# Designing a minibinder against a Stn1 N-terminal domain protein

The target is a CST complex subunit Stn1 N-terminal domain-containing protein from Agaricomycetes.

Target sequence: MDMSDGDAVMENRASESEQEARRGTTVADTEINIRTSTVPSRDSFRDIQVKVHIRRPERDSWVYLGRALVSQEVIGQSSRVVIRSVTSGKIMVVFGEISDLQAEKRGNFVVVGCVEGSRVVSWSLNALNNSETLRLLASIELACYKCKQALVDPRMHSKARRRIERVIKEDRRRRHRRRKDQEDMVDAFSRQNLEEAREVII

Starting binder sequence: GEEEDEELKEFKHEMLLLYLVQRFKEVGMYFSEELLSNLKLFMRLIMEIFEEMGMNFDEFMELSDEFVEIVARRLQAKLQ

The predicted pose of the binder on its target:
Amino acid sequence: MDMSDGDAVMENRASESEQEARRGTTVADTEINIRTSTVPSRDSFRDIQVKVHIRRPERDSWVYLGRALVSQEVIGQSSRVVIRSVTSGKIMVVFGEISDLQAEKRGNFVVVGCVEGSRVVSWSLNALNNSETLRLLASIELACYKCKQALVDPRMHSKARRRIERVIKEDRRRRHRRRKDQEDMVDAFSRQNLEEAREVII
Amino acid sequence: GEEEDEELKEFKHEMLLLYLVQRFKEVGMYFSEELLSNLKLFMRLIMEIFEEMGMNFDEFMELSDEFVEIVARRLQAKLQ
Repeated sequence: MDMSDGDAVMENRASESEQEARRGTTVADTEINIRTSTVPSRDSFRDIQVKVHIRRPERDSWVYLGRALVSQEVIGQSSRVVIRSVTSGKIMVVFGEISDLQAEKRGNFVVVGCVEGSRVVSWSLNALNNSETLRLLASIELACYKCKQALVDPRMHSKARRRIERVIKEDRRRRHRRRKDQEDMVDAFSRQNLEEAREVII
Repeated sequence: GEEEDEELKEFKHEMLLLYLVQRFKEVGMYFSEELLSNLKLFMRLIMEIFEEMGMNFDEFMELSDEFVEIVARRLQAKLQ
């Protein structure tokens, strides 16, 4: 994949007026559409190393999946985040504009709740340090931002975001309650066994 | 606040423990499912070992195979 960023290189050169001669109106107009769809901005994105955990909807436990590389793919005006296993090279998950998710930073982890109906698939992406974690979070948020929906129908966009938040919060509450109930059951069992041991001593 | 701090700490500990279990398997060290399901005990023992070795607990650590093996053997010793 040969990516020459040299022609997109000086994107920060205050460039529209000074770049006009190089782009040429006729040729630039035609190639702009081709460039934006075929020339990703990968040279500006350094892959992010992560440790990946998943928590599937049917289980309350996390599972470690291994090390992965997070890359960004830009297609036209959109981007997506691709997470590939280091050992197998296979794609573990892709986050993009069609994804219904919420991402948050927890220390050097980015936790992503992906909504499928009323079910939530959770991902934990542990980056190397705070700087890399912030880059990871920003990349996921950028990839999943539904710009067209927000502009065309802001009320529907807000309603969809609130639904996603509600589904994730409800999932967290249910899992927390189950964990608490398990802990209470274990504590009660331990207390009963201690009382039985006391009776034997007498 | 305090609830969030404890929740974050528990989350970090669970992620580390799951990583360590996989690394233990990679160096040929296996532990019972009973231990692996008792996260409080598992975490307490791991923290004791790290303290004894003078290592700070870090939420993202790339551990050498040699270090992983040492931790696993010390964990074995504490379980006997």

The structures and binding effects described here all come from prediction, and none has been measured.

## Binder helices 1 and 4 against the target

Problem: Does the Q22Y/F60T variant retain, exceed, or fall short of the predicted binding of the starting sequence?

Solution: It falls short, so the start remains the parent sequence. In the binder, Q22 of helix 1 rests against target Y64, while F60 of helix 4 lies against target K51, N126, A127 and L128. Neither replacement keeps a steady contact. The binder shifts, and its E14 loses a salt bridge to target R179. Threonine may be too small to stand in for the ring, and tyrosine may fit poorly beside target Y64, but the two effects cannot be separated.

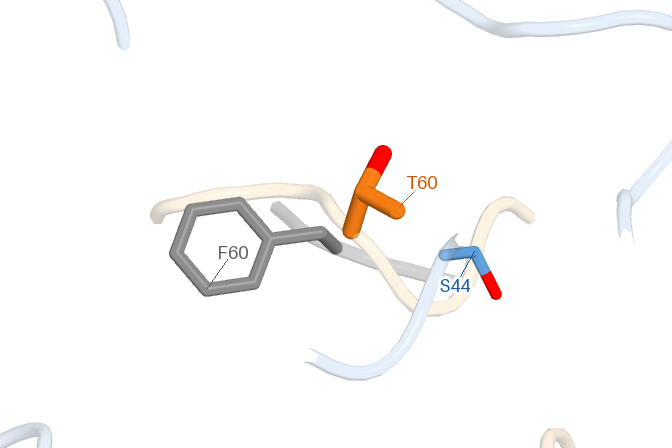
F60T near target S44, with the old binder laid onto the new pose, the old side chain gray, the new one orange and the target blue. Dashes in these pictures mark polar contacts in a single prediction; a bond that most other predictions lack is treated as absent in the text.

Problem: Rate F11I/E14D for predicted binding: helps, hurts, or neutral?

Solution: It hurts badly. On binder helix 1, F11 sits among target W62, R106, F109 and V111, and E14 pairs with target R179. The variant cannot be placed reliably on the target, so its contacts are unknown. Isoleucine stays hydrophobic but gives up the flat aromatic face, and aspartate keeps the charge but shortens the reach. Either could matter.

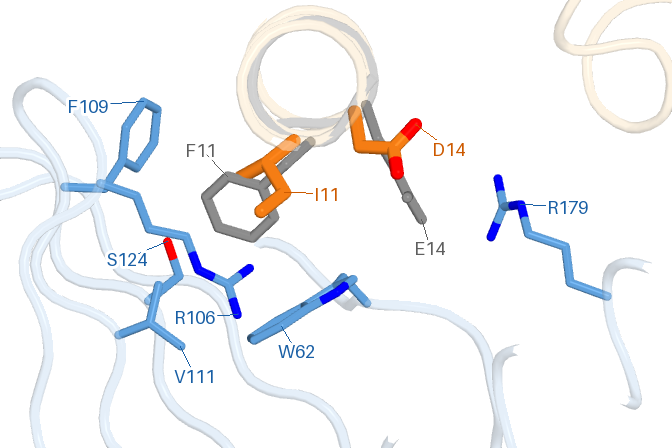
F11I/E14D laid onto the parent's pose, with target W62, R106, F109, V111 and R179.

Problem: How should M61Q/E62K rank against the parent sequence in modelled binding?

Solution: Below it. Binder M61, on helix 4, makes a backbone hydrogen bond to target K51, whereas glutamine only grazes target K51 and L128. In the following binder loop, E62 brushes target K51 and R67, and lysine finds no lasting partner. Binder F60 also comes away from target L128. A positive charge near two positive target residues is a plausible liability, as is the lost hydrogen bond.

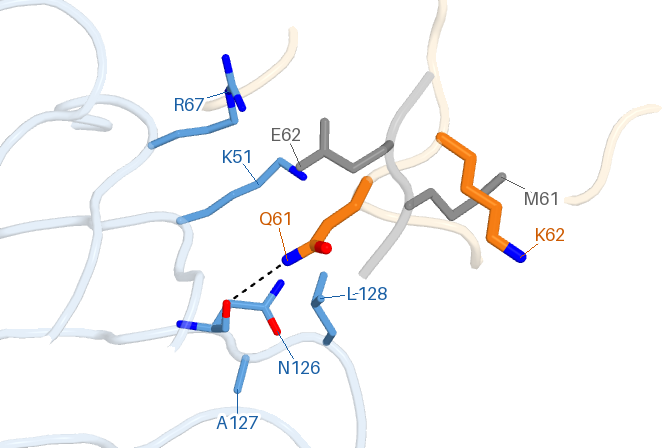
M61Q/E62K with target K51, R67, N126, A127 and L128.

Problem: Judge F11D/F60R: does predicted binding drop?

Solution: Yes, it drops steeply, and no dependable bound arrangement emerges. Both mutations exchange an interface ring for a charge. Aspartate at binder position 11 would have to shed water to lie among target W62, F109 and V111, which is probably costly even with target R106 nearby. Arginine at binder position 60 could meet repulsion from target K51.

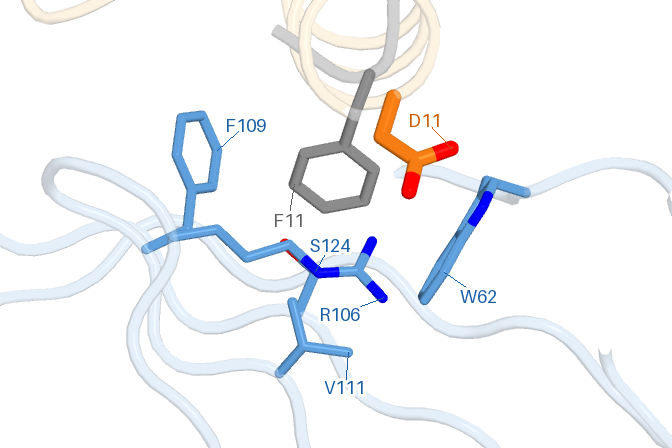
F11D laid onto the parent's pose, among target W62, R106, F109 and V111.

Problem: Determine whether M15D/Y19K is expected to match, exceed, or fall short of the parent sequence in binding.

Solution: It falls far short. Binder M15 lies against target H53, W62 and F109, with a backbone hydrogen bond to H53. One turn along helix 1, binder Y19 meets target K51 and Y64. The variant has no trustworthy placement to inspect, but the likely difficulty is that charges now face a largely aromatic surface, with the new lysine also close to target K51.

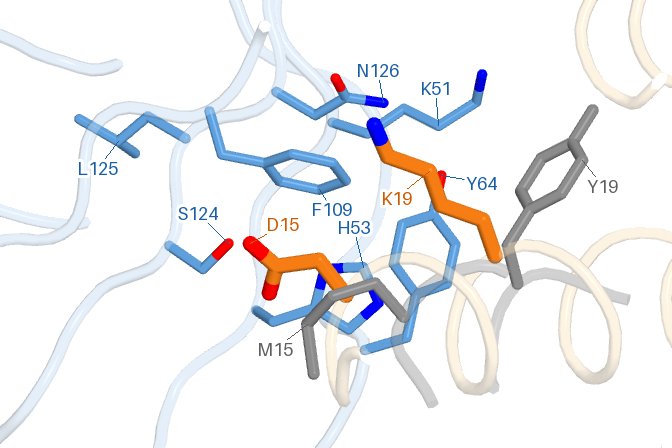
M15D/Y19K laid onto the parent's pose, with target K51, H53, Y64 and F109.

Problem: Does F11W/E59Y help, hurt, or leave computed binding unchanged?

Solution: It hurts greatly, and the model cannot settle on how the binder sits. Tryptophan keeps binder position 11 aromatic, but its larger ring system may not fit between target W62, R106, F109 and V111. On binder helix 4, E59 has a backbone hydrogen bond to target N126, which a bulky tyrosine could disturb indirectly.

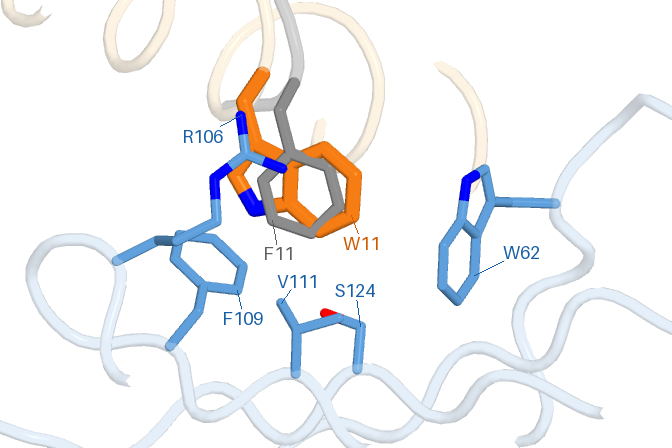
F11W with target W62, R106, F109, V111 and S124.

Problem: Where does E14N/L18M stand relative to the parent sequence in predicted binding?

Solution: Far below it. Binder E14 forms the salt bridge with target R179, and binder L18 leans on target H53 and W62. Asparagine removes the charge, while methionine replaces a branched side chain with a longer, more flexible one. The variant's placement is too uncertain to show which change matters more.

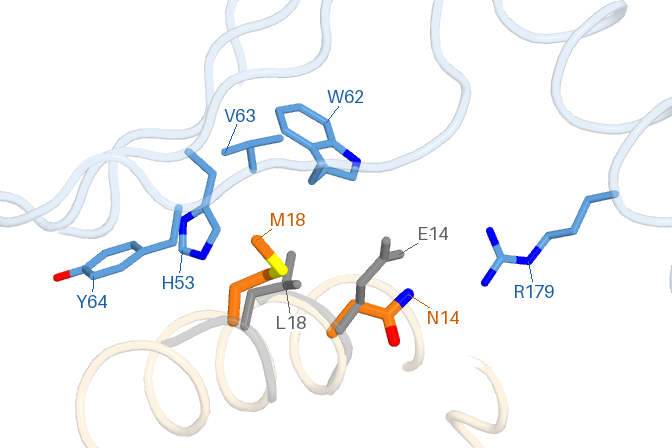
E14N/L18M laid onto the parent's pose, with target H53, W62, V63, Y64 and R179.

## The loop after binder helix 4 and the edges of the interface

Problem: Judge L17H/E62Q: is binding expected to drop?

Solution: No, it is predicted to climb sharply, and this variant becomes the parent sequence. Binder position 17, on helix 1, has no steady target contact before or after. In the loop, where E62 only skimmed target K51 and R67, glutamine settles against target L128. The binder moves, and its D65 gains a salt bridge to target R67. Meanwhile, binder E14 loses its bridge to target R179, and binder F60 leaves target K51 and N126. A neutral loop residue may allow a better overall seating, though an indirect contribution from binder H17 cannot be excluded.

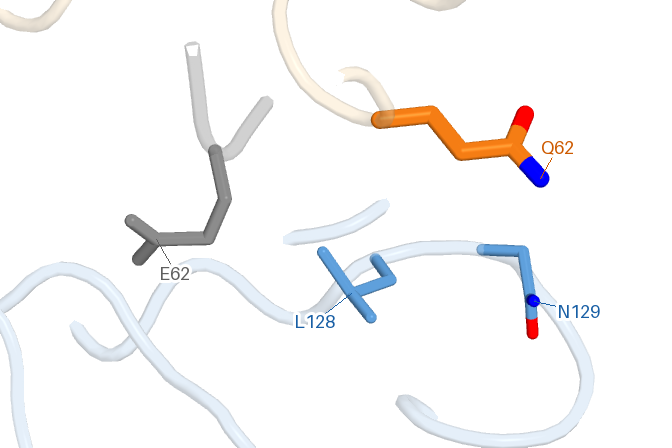
E62Q with target L128 and N129, the old binder laid onto the new pose.

Problem: Does Q62N/D65P retain, exceed, or fall short of the new parent's modelled binding?

Solution: It falls short by a wide margin. The shorter amide at binder position 62 trades packing against target L128 for a hydrogen bond to target K51. Proline at binder position 65 removes both the packing and the salt bridge with target R67. The binder shifts, bringing its E14 against target W62. The lost contacts may contribute, and so may proline's constraint on the backbone where helix 5 begins.

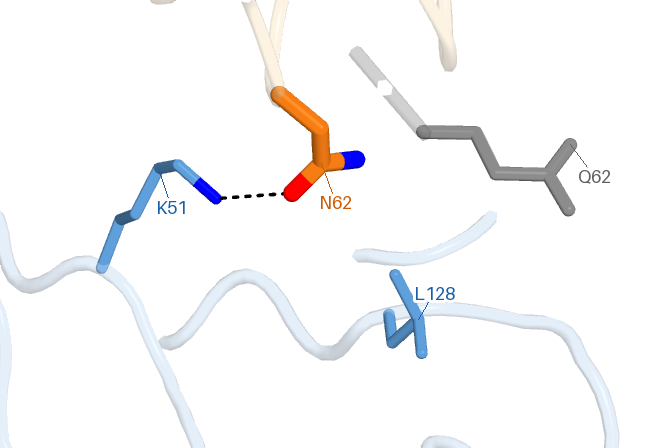
Q62N with target K51 and L128, the old binder laid onto the new pose.

Problem: Rate L8Q/D58E: is it predicted to help, hurt, or be neutral?

Solution: It hurts severely. Binder L8, on helix 1, lies along target R106, and binder D58, on helix 4, just reaches target N108. Neither new residue holds a contact. As the binder moves, its M15 loses the hydrogen bond to target H53, its Y19 leaves target Y64, and its D65 loses the bridge to target R67. Some new contacts form, but binder E10 also approaches the like charge of target E183. Leucine may steady this end of the helix by covering the hydrocarbon part of the arginine.

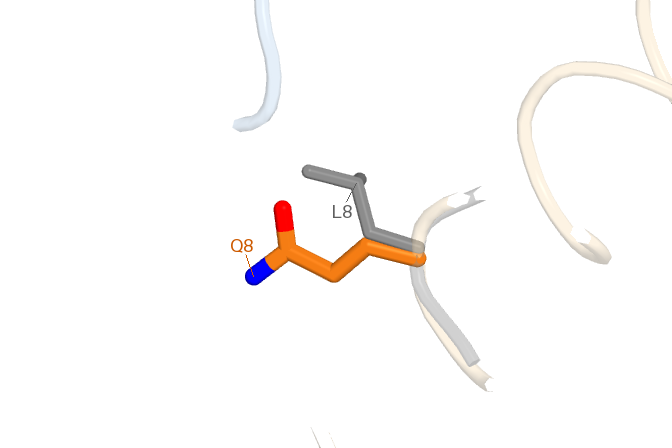
L8Q with the old binder laid onto the new pose and no target residue close enough to draw.

## Binder positions 18 and 60

Problem: How should L18F/S64R rank against the parent sequence in computed binding?

Solution: Far below it. Binder L18 touches target H53 and W62, whereas phenylalanine touches target S61 and W62. The binder is displaced, and its M15 loses the backbone hydrogen bond to target H53. Binder position 64, in a loop, has no steady contact with either side chain. The ring may be too bulky for helix 1 to sit closely, although the arginine could act indirectly.

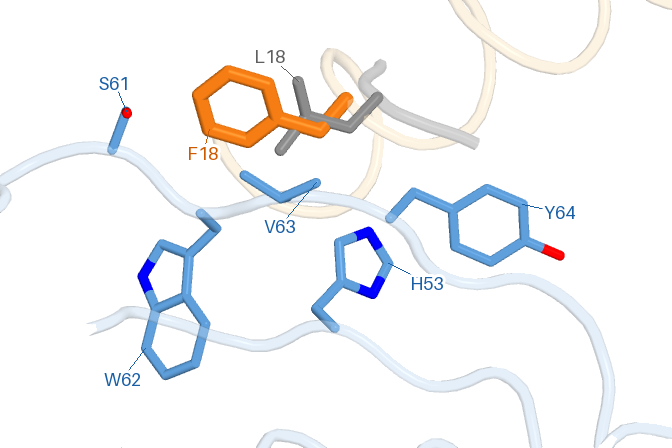
L18F with target H53, S61, W62, V63 and Y64.

Problem: Judge L18A/F67Q: does modelled binding drop?

Solution: No, it climbs, and both mutations are carried forward. Binder A18 contacts target W62 and V63 in place of H53 and W62, while binder position 67, on helix 5, still has no steady contact. The binder reseats, with its E14 now against target W62, its M15 against target S124 and its M61 against target H53. A small side chain may let helix 1 nestle closer, though F67Q could share the credit. Binder Q62 and D65 give up their respective packing with target L128 and bridge to target R67, so neither interaction appears indispensable.

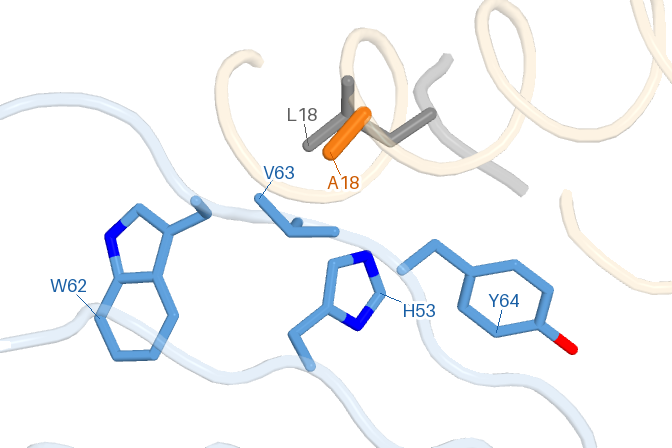
L18A with target H53, W62, V63 and Y64.

Problem: Determine whether F60M/L79E retains, exceeds, or falls short of this parent's predicted binding.

Solution: It exceeds it and becomes the parent sequence. By now binder F60 has no steady target contact, and methionine makes none either. The same holds for both residues at binder position 79, on helix 5. Elsewhere, binder F57 gains packing against target F109, and binder M61 leaves target H53. Contacts at the mutated positions do not explain the gain.

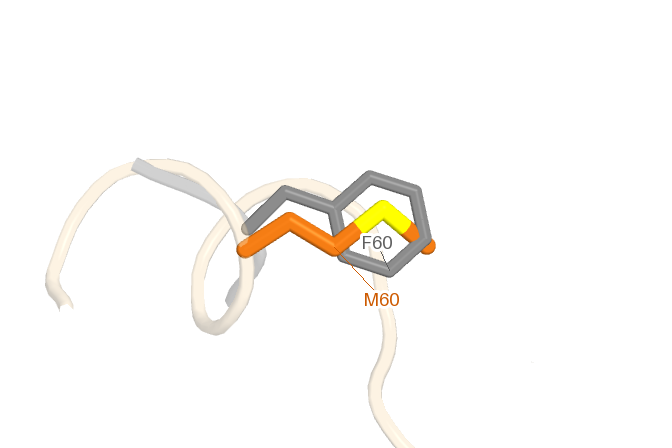
F60M, with no target residue close enough to draw.

## The target surface around W62, F109 and K51

Problem: Rate F11I/M61F for expected binding: helps, hurts, or neutral?

Solution: It hurts a great deal. Binder F11 reaches target W62, R106, F109 and V111, but isoleucine keeps only R106. At binder position 61, phenylalanine abandons the hydrogen bond and packing with target K51 and meets target F109, which binder F57 no longer touches. The shifted binder gains a hydrogen bond from its E14 to target W62, apparently too little to offset two disturbed sites.

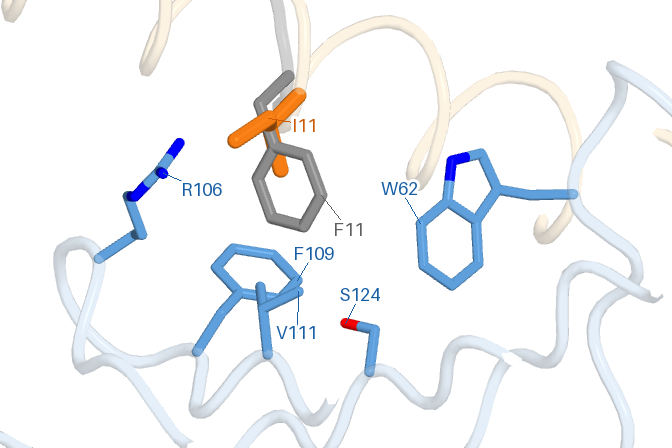
F11I with target W62, R106, F109, V111 and S124.

Problem: Where do the predictions place M15N/R23W against the parent sequence?

Solution: Far below it. Asparagine at binder position 15 keeps the backbone hydrogen bond and adds hydrogen bonds to target H53 and S124, but loses methionine's packing against target W62 and S124. Binder R23, on helix 1, only grazes target Y64, and tryptophan holds no contact. The salt bridge from binder E14 to target R179, present again in this parent, breaks. Binder L8 and M61 also lose packing with target G107 and K51, respectively. Extra hydrogen bonds seem a poor substitute for nonpolar coverage here.

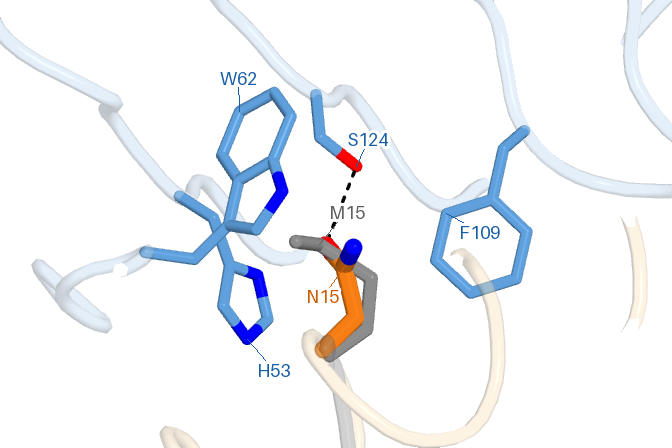
M15N with target H53, W62, F109 and S124, the old binder laid onto the new pose.

Problem: Judge E14F/Y19W: does computed binding drop?

Solution: Yes, it drops heavily. Phenylalanine at binder position 14 still lies against target W62 but cannot form the salt bridge with target R179. Tryptophan at binder position 19 keeps tyrosine's partners, target K51 and Y64. The binder nevertheless shifts, and its L8 and M61 lose packing with target G107 and K51, respectively. The missing charge, the added bulk or both may be responsible.

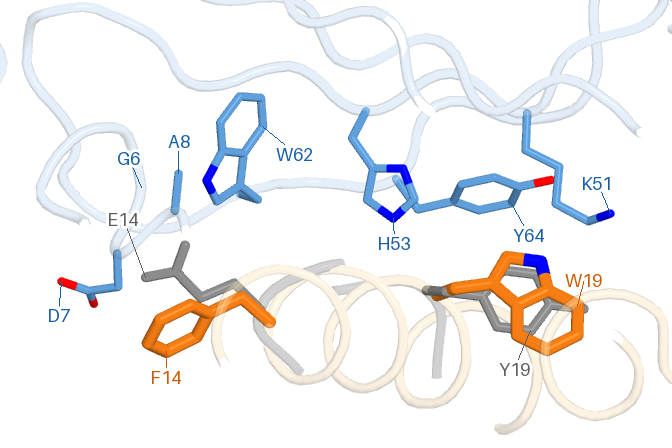
E14F/Y19W with target residues including K51, H53, W62 and Y64.

Problem: Is F11M/M61W predicted to retain, exceed, or fall short of the parent's binding?

Solution: It falls far short. Methionine at binder position 11 keeps target R106 and F109 but misses W62 and V111. Tryptophan at binder position 61 touches target K51 and F109, without the earlier backbone hydrogen bond. Binder F57 loses target F109, and binder E14 loses its bridge to target R179. A flexible chain seems to fill the first site less well than phenylalanine, and a ring at the second may crowd out binder F57.

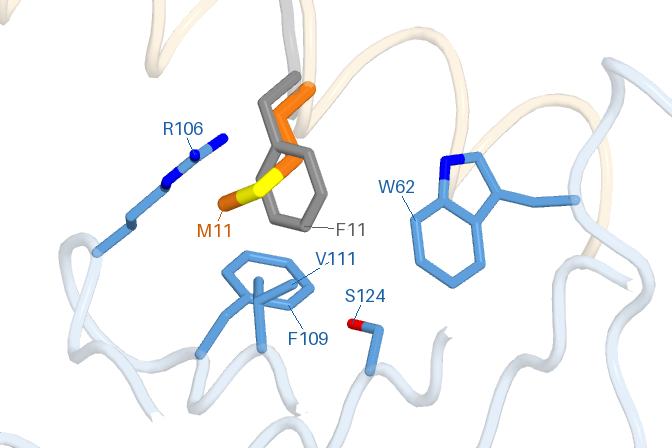
F11M with target W62, R106, F109, V111 and S124.

Problem: Rate F11A/R23H in modelled binding: helps, hurts, or neutral?

Solution: It hurts greatly. Alanine at binder position 11 keeps only target W62, and histidine at binder position 23 loses arginine's faint touch on target Y64. The binder moves, and its L8, A18 and M61 lose packing with target G107, W62 and K51, respectively. Binder E7 gains a salt bridge to target R172, while binder E10 nears the like-charged target E183. A methyl group probably leaves too much of the ring's site empty.

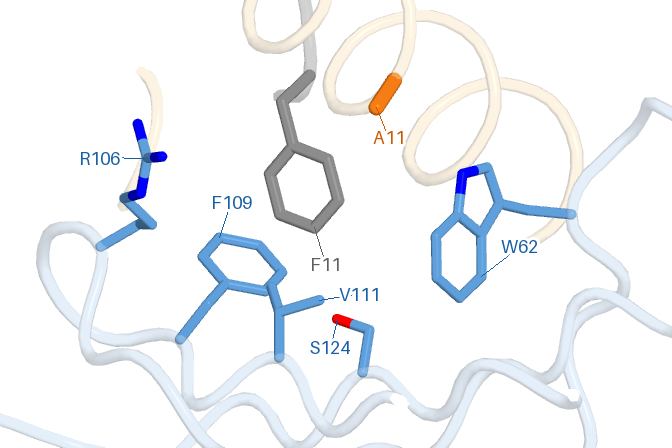
F11A with target W62, R106, F109, V111 and S124.

## The interface as a whole

The best design carries L17H/L18A/F60M/E62Q/F67Q/L79E. It is predicted to bind far better than the start, and its interface is modelled with confidence.

Final binder sequence: GEEEDEELKEFKHEMLHAYLVQRFKEVGMYFSEELLSNLKLFMRLIMEIFEEMGMNFDEMMQLSDEQVEIVARRLQAKEQ

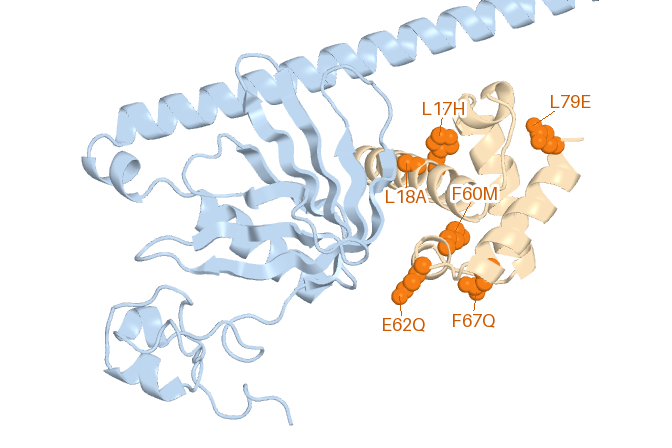
The final complex, with the target pale blue, the binder pale orange and side chains that differ from the start as orange spheres.

What does this target want from a binder? Every variant changes two residues, so preferences at single positions are inferences. The predictions favor a largely nonpolar face of helix 1 laid across the target's strands and the loop residue W62. Phenylalanine suits binder position 11, among target W62, R106, F109 and V111, and methionine suits binder position 15, against target H53, W62, F109 and S124.

Around that center, they favor leucine at binder position 8 beside target R106, a small residue at binder position 18, and binder Y19 and Q22 against target Y64. Acidic binder residues E10 and E14 pair with target R179, although one large predicted gain comes despite losing the E14 bridge. On binder helix 4, F57 covers target F109 and M61 holds target K51, and a neutral glutamine appears to suit the adjoining loop position 62.

The predictions disfavor variants that replace binder F11, put short polar residues at position 15, add rings at 18 or 61, or place proline at 65. They favor side chains sized to let helix 1 sit snugly on the target's aromatic surface, with that packing preserved ahead of extra bulk or extra hydrogen bonds.